The target is a type II toxin-antitoxin system RelE family toxin from Ferroplasma acidiphilum.

Target sequence: MTFEIVLTNEAENFIKKCDKDIRNRILKSIRRLEDDPEIEKPLTSILTGLWSLRIVDYRAIYQIKNNKLTVVVIKIGHRKNVY

Starting nanobody, numbered sequentially: EVQLLESGGGLVQAGDSLRLSCAASGRTSLIYNVGWFRQAPGKEREFVAAIILLLDKTYYADSVKGRFTISRDNAKNTVYLQMNSLKPEDTAIYYCAADRDDYDDPPPSESAYTYWGQGTQVTVSS

This is the structural model for those sequences.
């Protein structure tokens, strides 16, 4: 089962500003969510419905919309300040 | 599955313009590297132009610089190739290609592109 990936403007803008190698790594990591959106564990109860994908020193915060087969990547940032 | 469909080809006179369209359907998310290639009779398929959609960066083969312009529509599912000042040497089947697996600067190599359209014929008579 394959999920569509949707990036918010905030997430896309972060990727645009990255160096080429980091941008490429982030996009390749996000691609994995198409086939396995539950590859990570969900965030704890305070952030119910949100997930965090680990990308070296970065994190992507996302939602899984199973009824639409869609993953919405809400925000991307460095692991120290993304939450 | 990504499906690409080219349109806009035809028979024109030297000096004319044409605009080719490449419409993408299916799973189009994260497809940011789109290119145009062409193949003349008896020749190998050659790079024409590419765009990195996320960055709005464009690249052109030397033989078409200044005459051809690659662009996209605001709805994001169609990429265009505007071909001005056409020459008989531009006669070819034009193919749209896209990639999902590599987000580096677009290489001119066919092997960098995963998805291909069926092509549209452009014929430029003298």
């Amino acid at each position: 089962m394959t999920f569509e990936i949707v990036l918010t403007n905030e997430a896309e803008n972060f990727i645009k500003k990255c160096d080429k190698d980091i941008r490429n790594r982030i996009l390749k990591s996000i691609r994995r969510l198409e086939d396995d959106p539950e590859i990570e564990k969900p965030l704890t109860s305070i952030l119910t419905g949100l997930w965090s994908l680990r990308i070296v020193d970065y994190r992507a915060i996302y939602q899984i919309k199973n009824n639409k087969l869609t993953v919405v990547v809400i925000k991307i940032g460095h692991r120290k300040n993304v939450y | 599955e990504v499906q690409l469909l080219e349109s806009g080809g035809g028979l024109v006179q030297a000096g004319d313009s044409l605009r080719l369209s490449c419409a993408a359907s299916g799973r189009t998310s994260l497809i940011y590297n789109v290119g145009w290639f062409r193949q003349a009779p008896g020749k190998e398929r050659e790079f024409v132009a590419a765009i990195i959609l996320l960055l709005d960066k464009t690249y052109y083969a030397d033989s078409v610089k200044g005459r051809f312009t690659i662009s996209r529509d605001n709805a994001k599912n169609t990429v265009y190739l505007q071909m001005n000042s056409l020459k008989p040497e531009d006669t070819a089947i034009y193919y749209c290609a896209a990639d999902r697996d590599d987000y580096d600067d677009p290489p001119p190599s066919e092997s960098a592109y995963t998805y291909w359209g069926q092509g549209t014929q452009v014929t430029v008579s003298s």

All structures and binding outcomes here are computed, not measured.

Problem 1. Binder Ser29, in CDR1, hydrogen-bonds to the backbone of target Ile5; Asp105, in CDR3, has no lasting contact. Suppose Ser29→Phe + Asp105→Glu were introduced. What would happen to binding?

Solution. It would probably weaken, so the starting design remains the reference. No reliable pose emerges, possibly because phenylalanine lacks serine's hydroxyl.

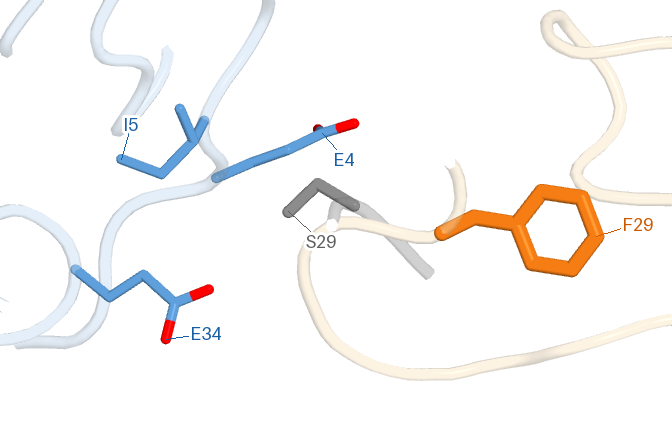
Ser29→Phe, with the old side chain gray, the new one orange, and target Glu4, Ile5 and Glu34 blue. Only one of the repeated predictions is pictured each time, with dashes for its possible hydrogen bonds; a bond that most other predictions lack is treated as absent in the text.

Problem 2. Binder Leu53, in CDR2, has no steady contact; in CDR3, Asp101 pairs with target Arg31 and Tyr103 rests against target Lys28. If Leu53→Pro + Asp101→Glu + Tyr103→Ile were made, would binding suffer?

Solution. No, predicted binding improves, and this becomes the reference. Glu101 only grazes the target and the other two make no steady contact, but binder Asp56 gains a salt bridge to target Lys16. The loops may settle more favorably, though no single substitution can be credited.

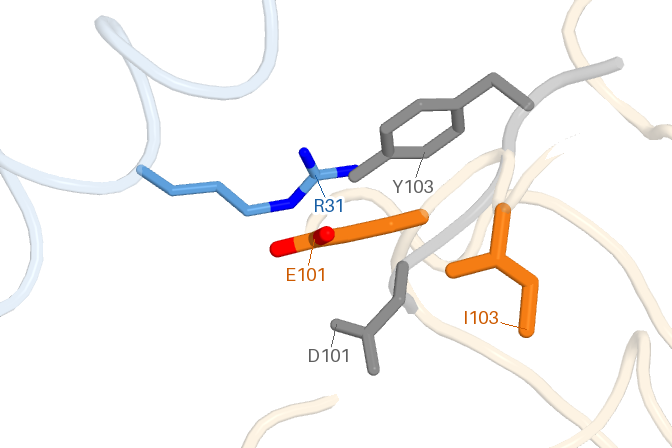
Tyr103→Ile + Asp101→Glu near target Arg31, with the old binder overlaid on the new pose.

Problem 3. Binder Leu30 nestles among target Ile5, Leu7, Ile30 and Arg31, while binder Arg100 forms a salt bridge with target Glu34. How would Leu30→Met + Arg100→Tyr affect the bound state?

Solution. It is predicted to be greatly destabilised, with no dependable pose. Losing both a branched hydrophobic fit and a charge pair may be responsible.

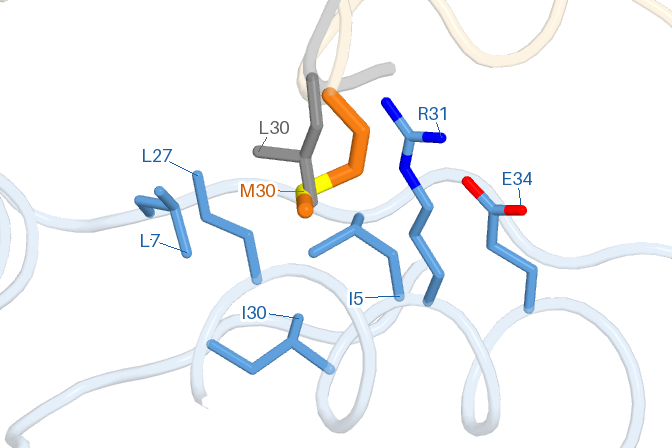
Leu30→Met among target Ile5, Leu7, Ile30 and Arg31.

Problem 4. Binder Ser29 contacts target Ile5, Tyr32 meets target Leu27, and Leu55 lies against target Lys16 and Arg23. True or false: Ser29→Tyr + Tyr32→Phe + Leu55→Phe strengthens binding.

Solution. False; predicted binding is far weaker. The binder cannot be placed reliably, perhaps because the added rings crowd the interface.

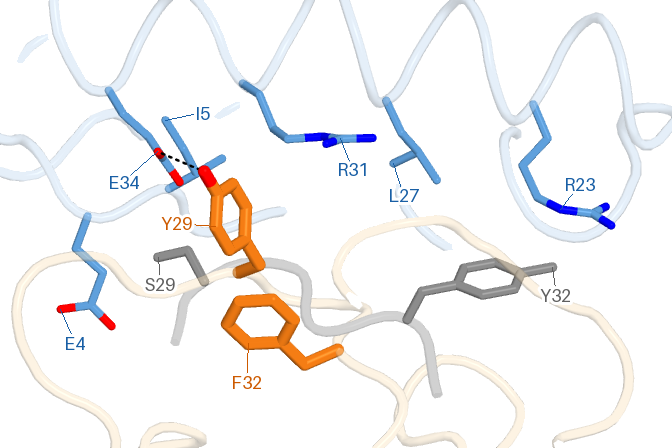
Ser29→Tyr + Tyr32→Phe with target Ile5, Leu27 and Arg31.

Problem 5. Binder Arg27 pairs with target Glu34 and Asp35; Leu55 still touches target Lys16 and Arg23. Suppose Arg27→Lys + Leu55→Tyr were introduced. What would happen?

Solution. Binding would probably weaken. Lys27 keeps only the bridge to Asp35, while Tyr55 hydrogen-bonds to Arg23. Binder Asp102 gains a salt bridge, but Asp56 loses its own. Lysine may span neighbouring acids less well than arginine's broad tip does.

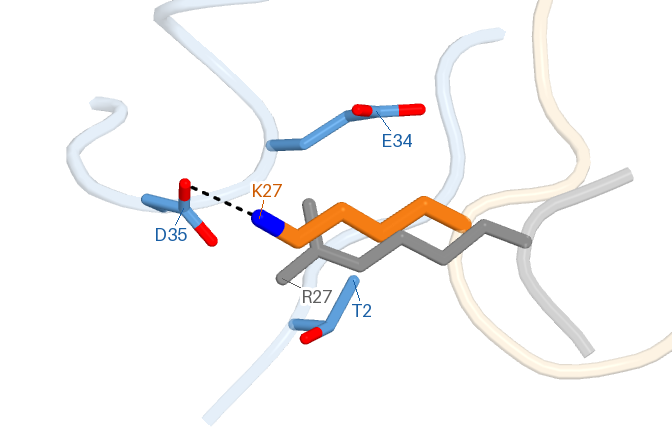
Arg27→Lys beside target Thr2, Glu34 and Asp35.

Problem 6. Binder Ser29 still bonds to target Ile5, and Asp105 remains unengaged. If Ser29→Phe + Asp105→Glu were made in the present reference, would binding suffer?

Solution. No, it is predicted to improve, giving a new reference. The pose shifts: binder Thr28 takes over the bond to Ile5, Phe29 has no steady contact, and Glu105 brushes target Lys20. The same pair loses in round 1, so its effect evidently depends on the round 2 substitutions.

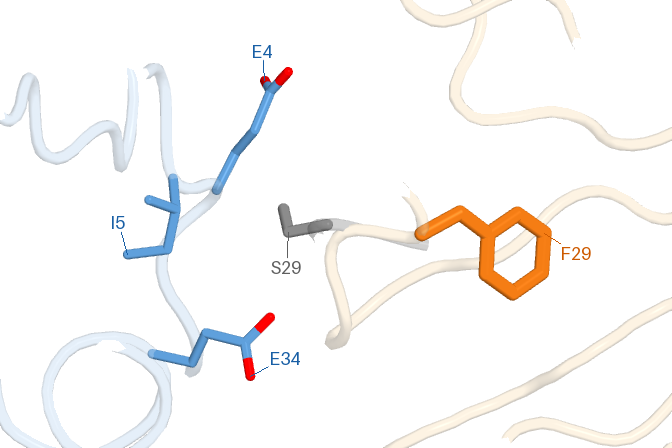
Ser29→Phe with target Glu4, Ile5 and Glu34.

Problem 7. Binder Gly26, in CDR1, skims target Thr2 and Glu34. How would you characterise the impact of Gly26→Ser on the bound state?

Solution. The modelled complex is strongly destabilised and has no trustworthy pose. The loop may need glycine's small size or backbone freedom.

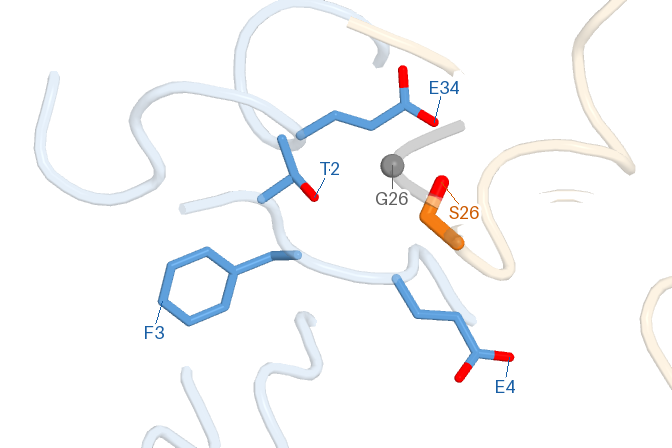
Gly26→Ser, overlaid on the earlier pose, near target Thr2 and Glu34.

Problem 8. Binder Ile103 touches target Leu27 and bonds through its backbone to target Asn24. Binder Asp104 leans on target Lys20, pairs with Arg23 and hydrogen-bonds to Asn24. True or false: Ile103→Val + Asp104→Val strengthens binding.

Solution. False; computed binding weakens greatly. Val103 merely brushes Lys20 and Val104 disengages, probably because valine offers neither charge nor side-chain hydrogen bonds. A new bridge from binder Glu101 to target Lys28 does not compensate.

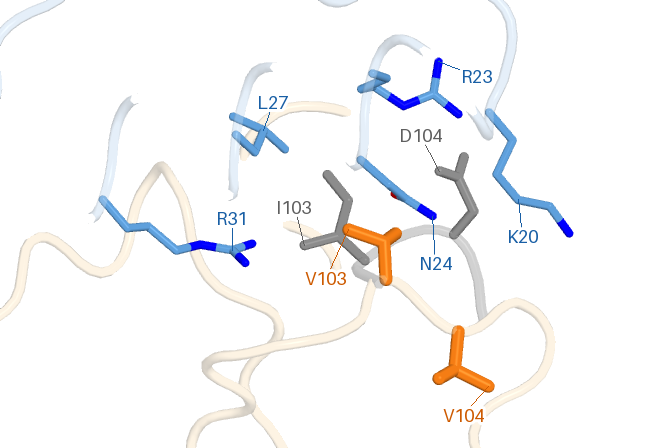
Ile103→Val + Asp104→Val with target Lys20, Arg23, Asn24 and Leu27.

Problem 9. Binder Gly26 lightly touches target Thr2 and Glu34, and Leu55 rests on target Arg23. Suppose Gly26→Asn + Leu55→Tyr were introduced. What would happen to binding?

Solution. It would probably weaken sharply. Asn26 meets Thr2 and Tyr55 hydrogen-bonds to Arg23, but binder Leu54 loses target Ile15 and Leu27. That lost packing, the missing glycine, or both could explain it.

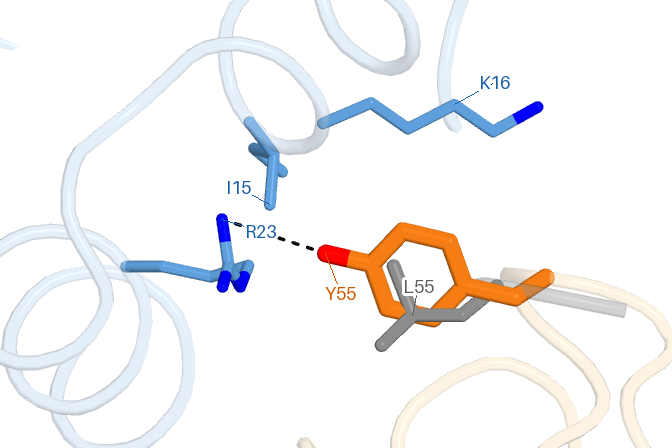
Leu55→Tyr beside target Ile15, Lys16 and Arg23.

Problem 10. Binder Asp99, in CDR3, makes no lasting target contact. If Asp99→Ser were made, would binding suffer?

Solution. No, predicted binding improves, and the substitution joins the reference. Ser99 has no steady contact either, so contacts do not explain the gain.

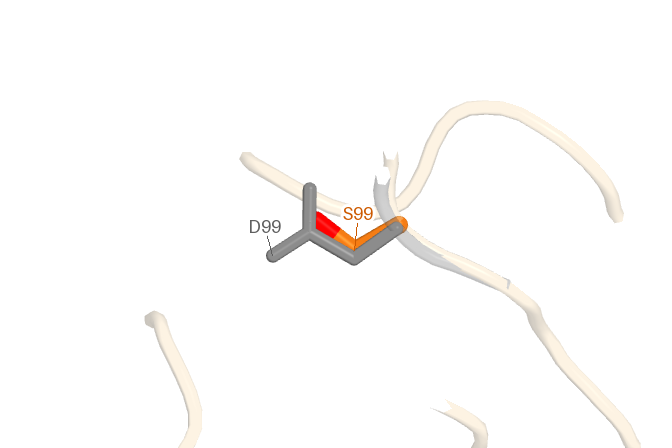
Asp99→Ser, with no target residue close enough to draw.

Problem 11. Neither binder Asn33, in CDR1, nor Pro107, in CDR3, consistently touches the target. How would Asn33→Gln + Pro107→Ser affect the bound state?

Solution. It is predicted to be stabilised, and both substitutions enter the reference. Neither new residue engages the target, suggesting an indirect effect such as altered loop shape.

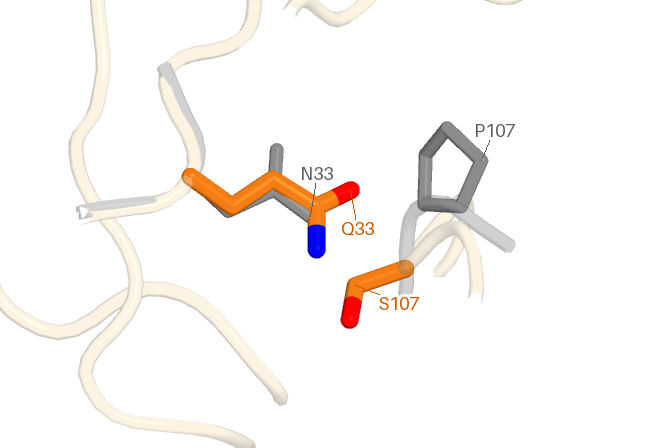
Asn33→Gln + Pro107→Ser, with no target residue within drawing range.

Problem 12. Binder Leu54 sits among target Glu12, Ile15, Lys16 and Leu27; Asp104 holds target Lys20, Arg23 and Asn24. True or false: Leu54→Ile + Asp104→Gly strengthens binding.

Solution. False; binding is expected to weaken. Ile54 gives up Lys16 to binder Leu55, and Gly104 only grazes Lys20. The missing carboxylate is a plausible cause, though isoleucine's different branching may contribute.

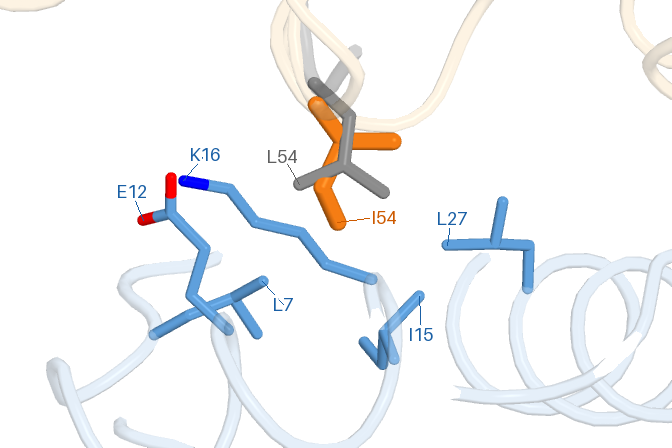
Leu54→Ile among target Glu12, Ile15, Lys16 and Leu27.

Problem 13. Binder Ile31 lies against target Ile5, Leu27 and Arg31; Tyr32 contacts target Arg31 and Glu34; Asp104 pairs with target Arg23. Suppose Ile31→Tyr + Tyr32→Arg + Asp104→Arg were introduced. What would happen?

Solution. Binding would probably be far weaker. No convincing pose appears. The new arginines may be repelled by this basic helix, and tyrosine may overfill isoleucine's space.

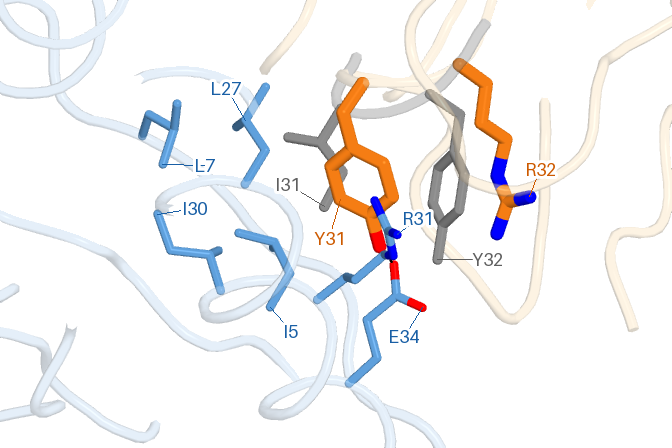
Ile31→Tyr + Tyr32→Arg with target Ile5, Leu27, Arg31 and Glu34.

Problem 14. Binder Glu101 just reaches target Arg31. If Glu101→Trp were made, would binding suffer?

Solution. Yes, predicted binding suffers badly. Trp101 settles against target Leu27, but binder Thr28 and Arg100 lose hydrogen bonds to target Glu34 and Arg31, respectively, and binder Leu54 leaves target Ile15. The bulky ring seems to disturb the wider fit.

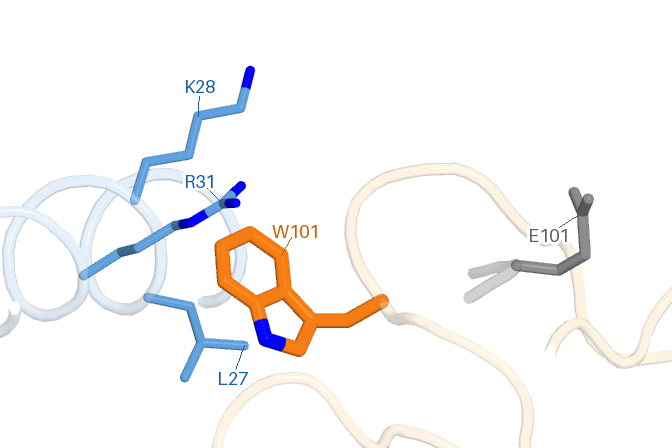
Glu101→Trp near target Leu27, Lys28 and Arg31, with the old binder overlaid on the new pose.

Problem 15. Binder Ile103 contacts target Asn24 and Leu27, while Asp104 engages target Lys20, Arg23 and Asn24. What impact would Ile103→Leu + Asp104→Glu have on the bound state?

Solution. The modelled complex is destabilised. Leu103 preserves the old contacts, but Glu104 retains only Lys20. Side-chain length, as well as charge, appears to matter here.

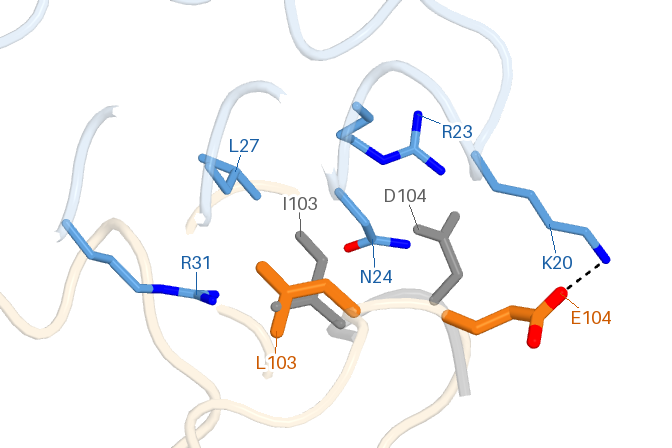
Ile103→Leu + Asp104→Glu with target Lys20, Arg23, Asn24 and Leu27.

Problem 16. Binder Arg27 bridges target Glu34 and Asp35, Leu54 fits by target Ile15 and Leu27, and Asp104 pairs with target Arg23. True or false: Arg27→Tyr + Leu54→Trp + Asp104→Asn strengthens binding.

Solution. False; predicted binding falls steeply, with no reliable pose. Lost salt bridges and an oversized ring could each contribute.

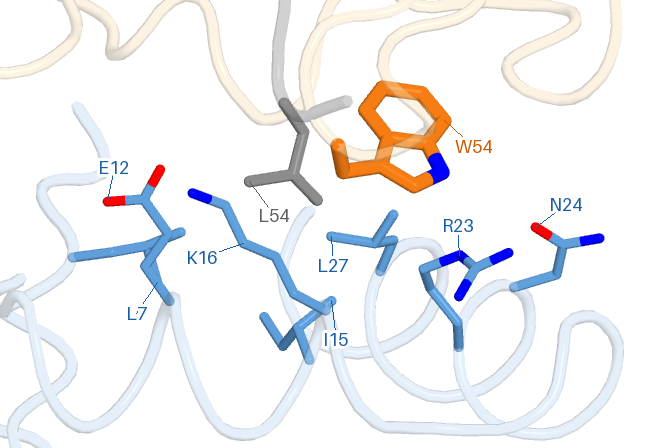
Leu54→Trp among target Glu12, Ile15, Lys16 and Leu27.

The best design comes from round 11 and is predicted to bind far better than the start. It carries Ser29→Phe + Asn33→Gln + Leu53→Pro + Asp99→Ser + Asp101→Glu + Tyr103→Ile + Asp105→Glu + Pro107→Ser.

Final sequence: EVQLLESGGGLVQAGDSLRLSCAASGRTFLIYQVGWFRQAPGKEREFVAAIIPLLDKTYYADSVKGRFTISRDNAKNTVYLQMNSLKPEDTAIYYCAASREDIDEPSPSESAYTYWGQGTQVTVSS

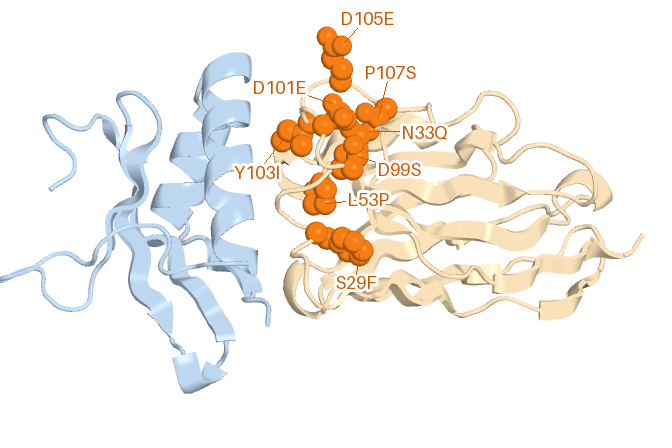
The final complex, with the target pale blue, the binder pale orange, and side chains changed from the start as orange spheres.

The predictions favor a hydrophobic centre flanked by complementary charges. Medium-sized aliphatic side chains at binder positions 30, 31, 54 and 103 cover target Ile5, Leu7, Ile15 and Leu27. On one side, binder Arg27 pairs with target Glu34 and Asp35, supported by hydrogen bonds from binder Thr28, Tyr32 and the Arg100 backbone. On the other, binder Asp102 and Asp104 pair with target Lys28 and Arg23, respectively.

They also favor keeping binder Gly26 and avoiding tryptophan at 101. Every variant replacing binder Leu54, Leu55 or Asp104 fares worse, although each carries other substitutions too. The predicted gains come from residues that barely engage the target when introduced, so the favored approach is to preserve the contacting side chains and vary the loop positions around them.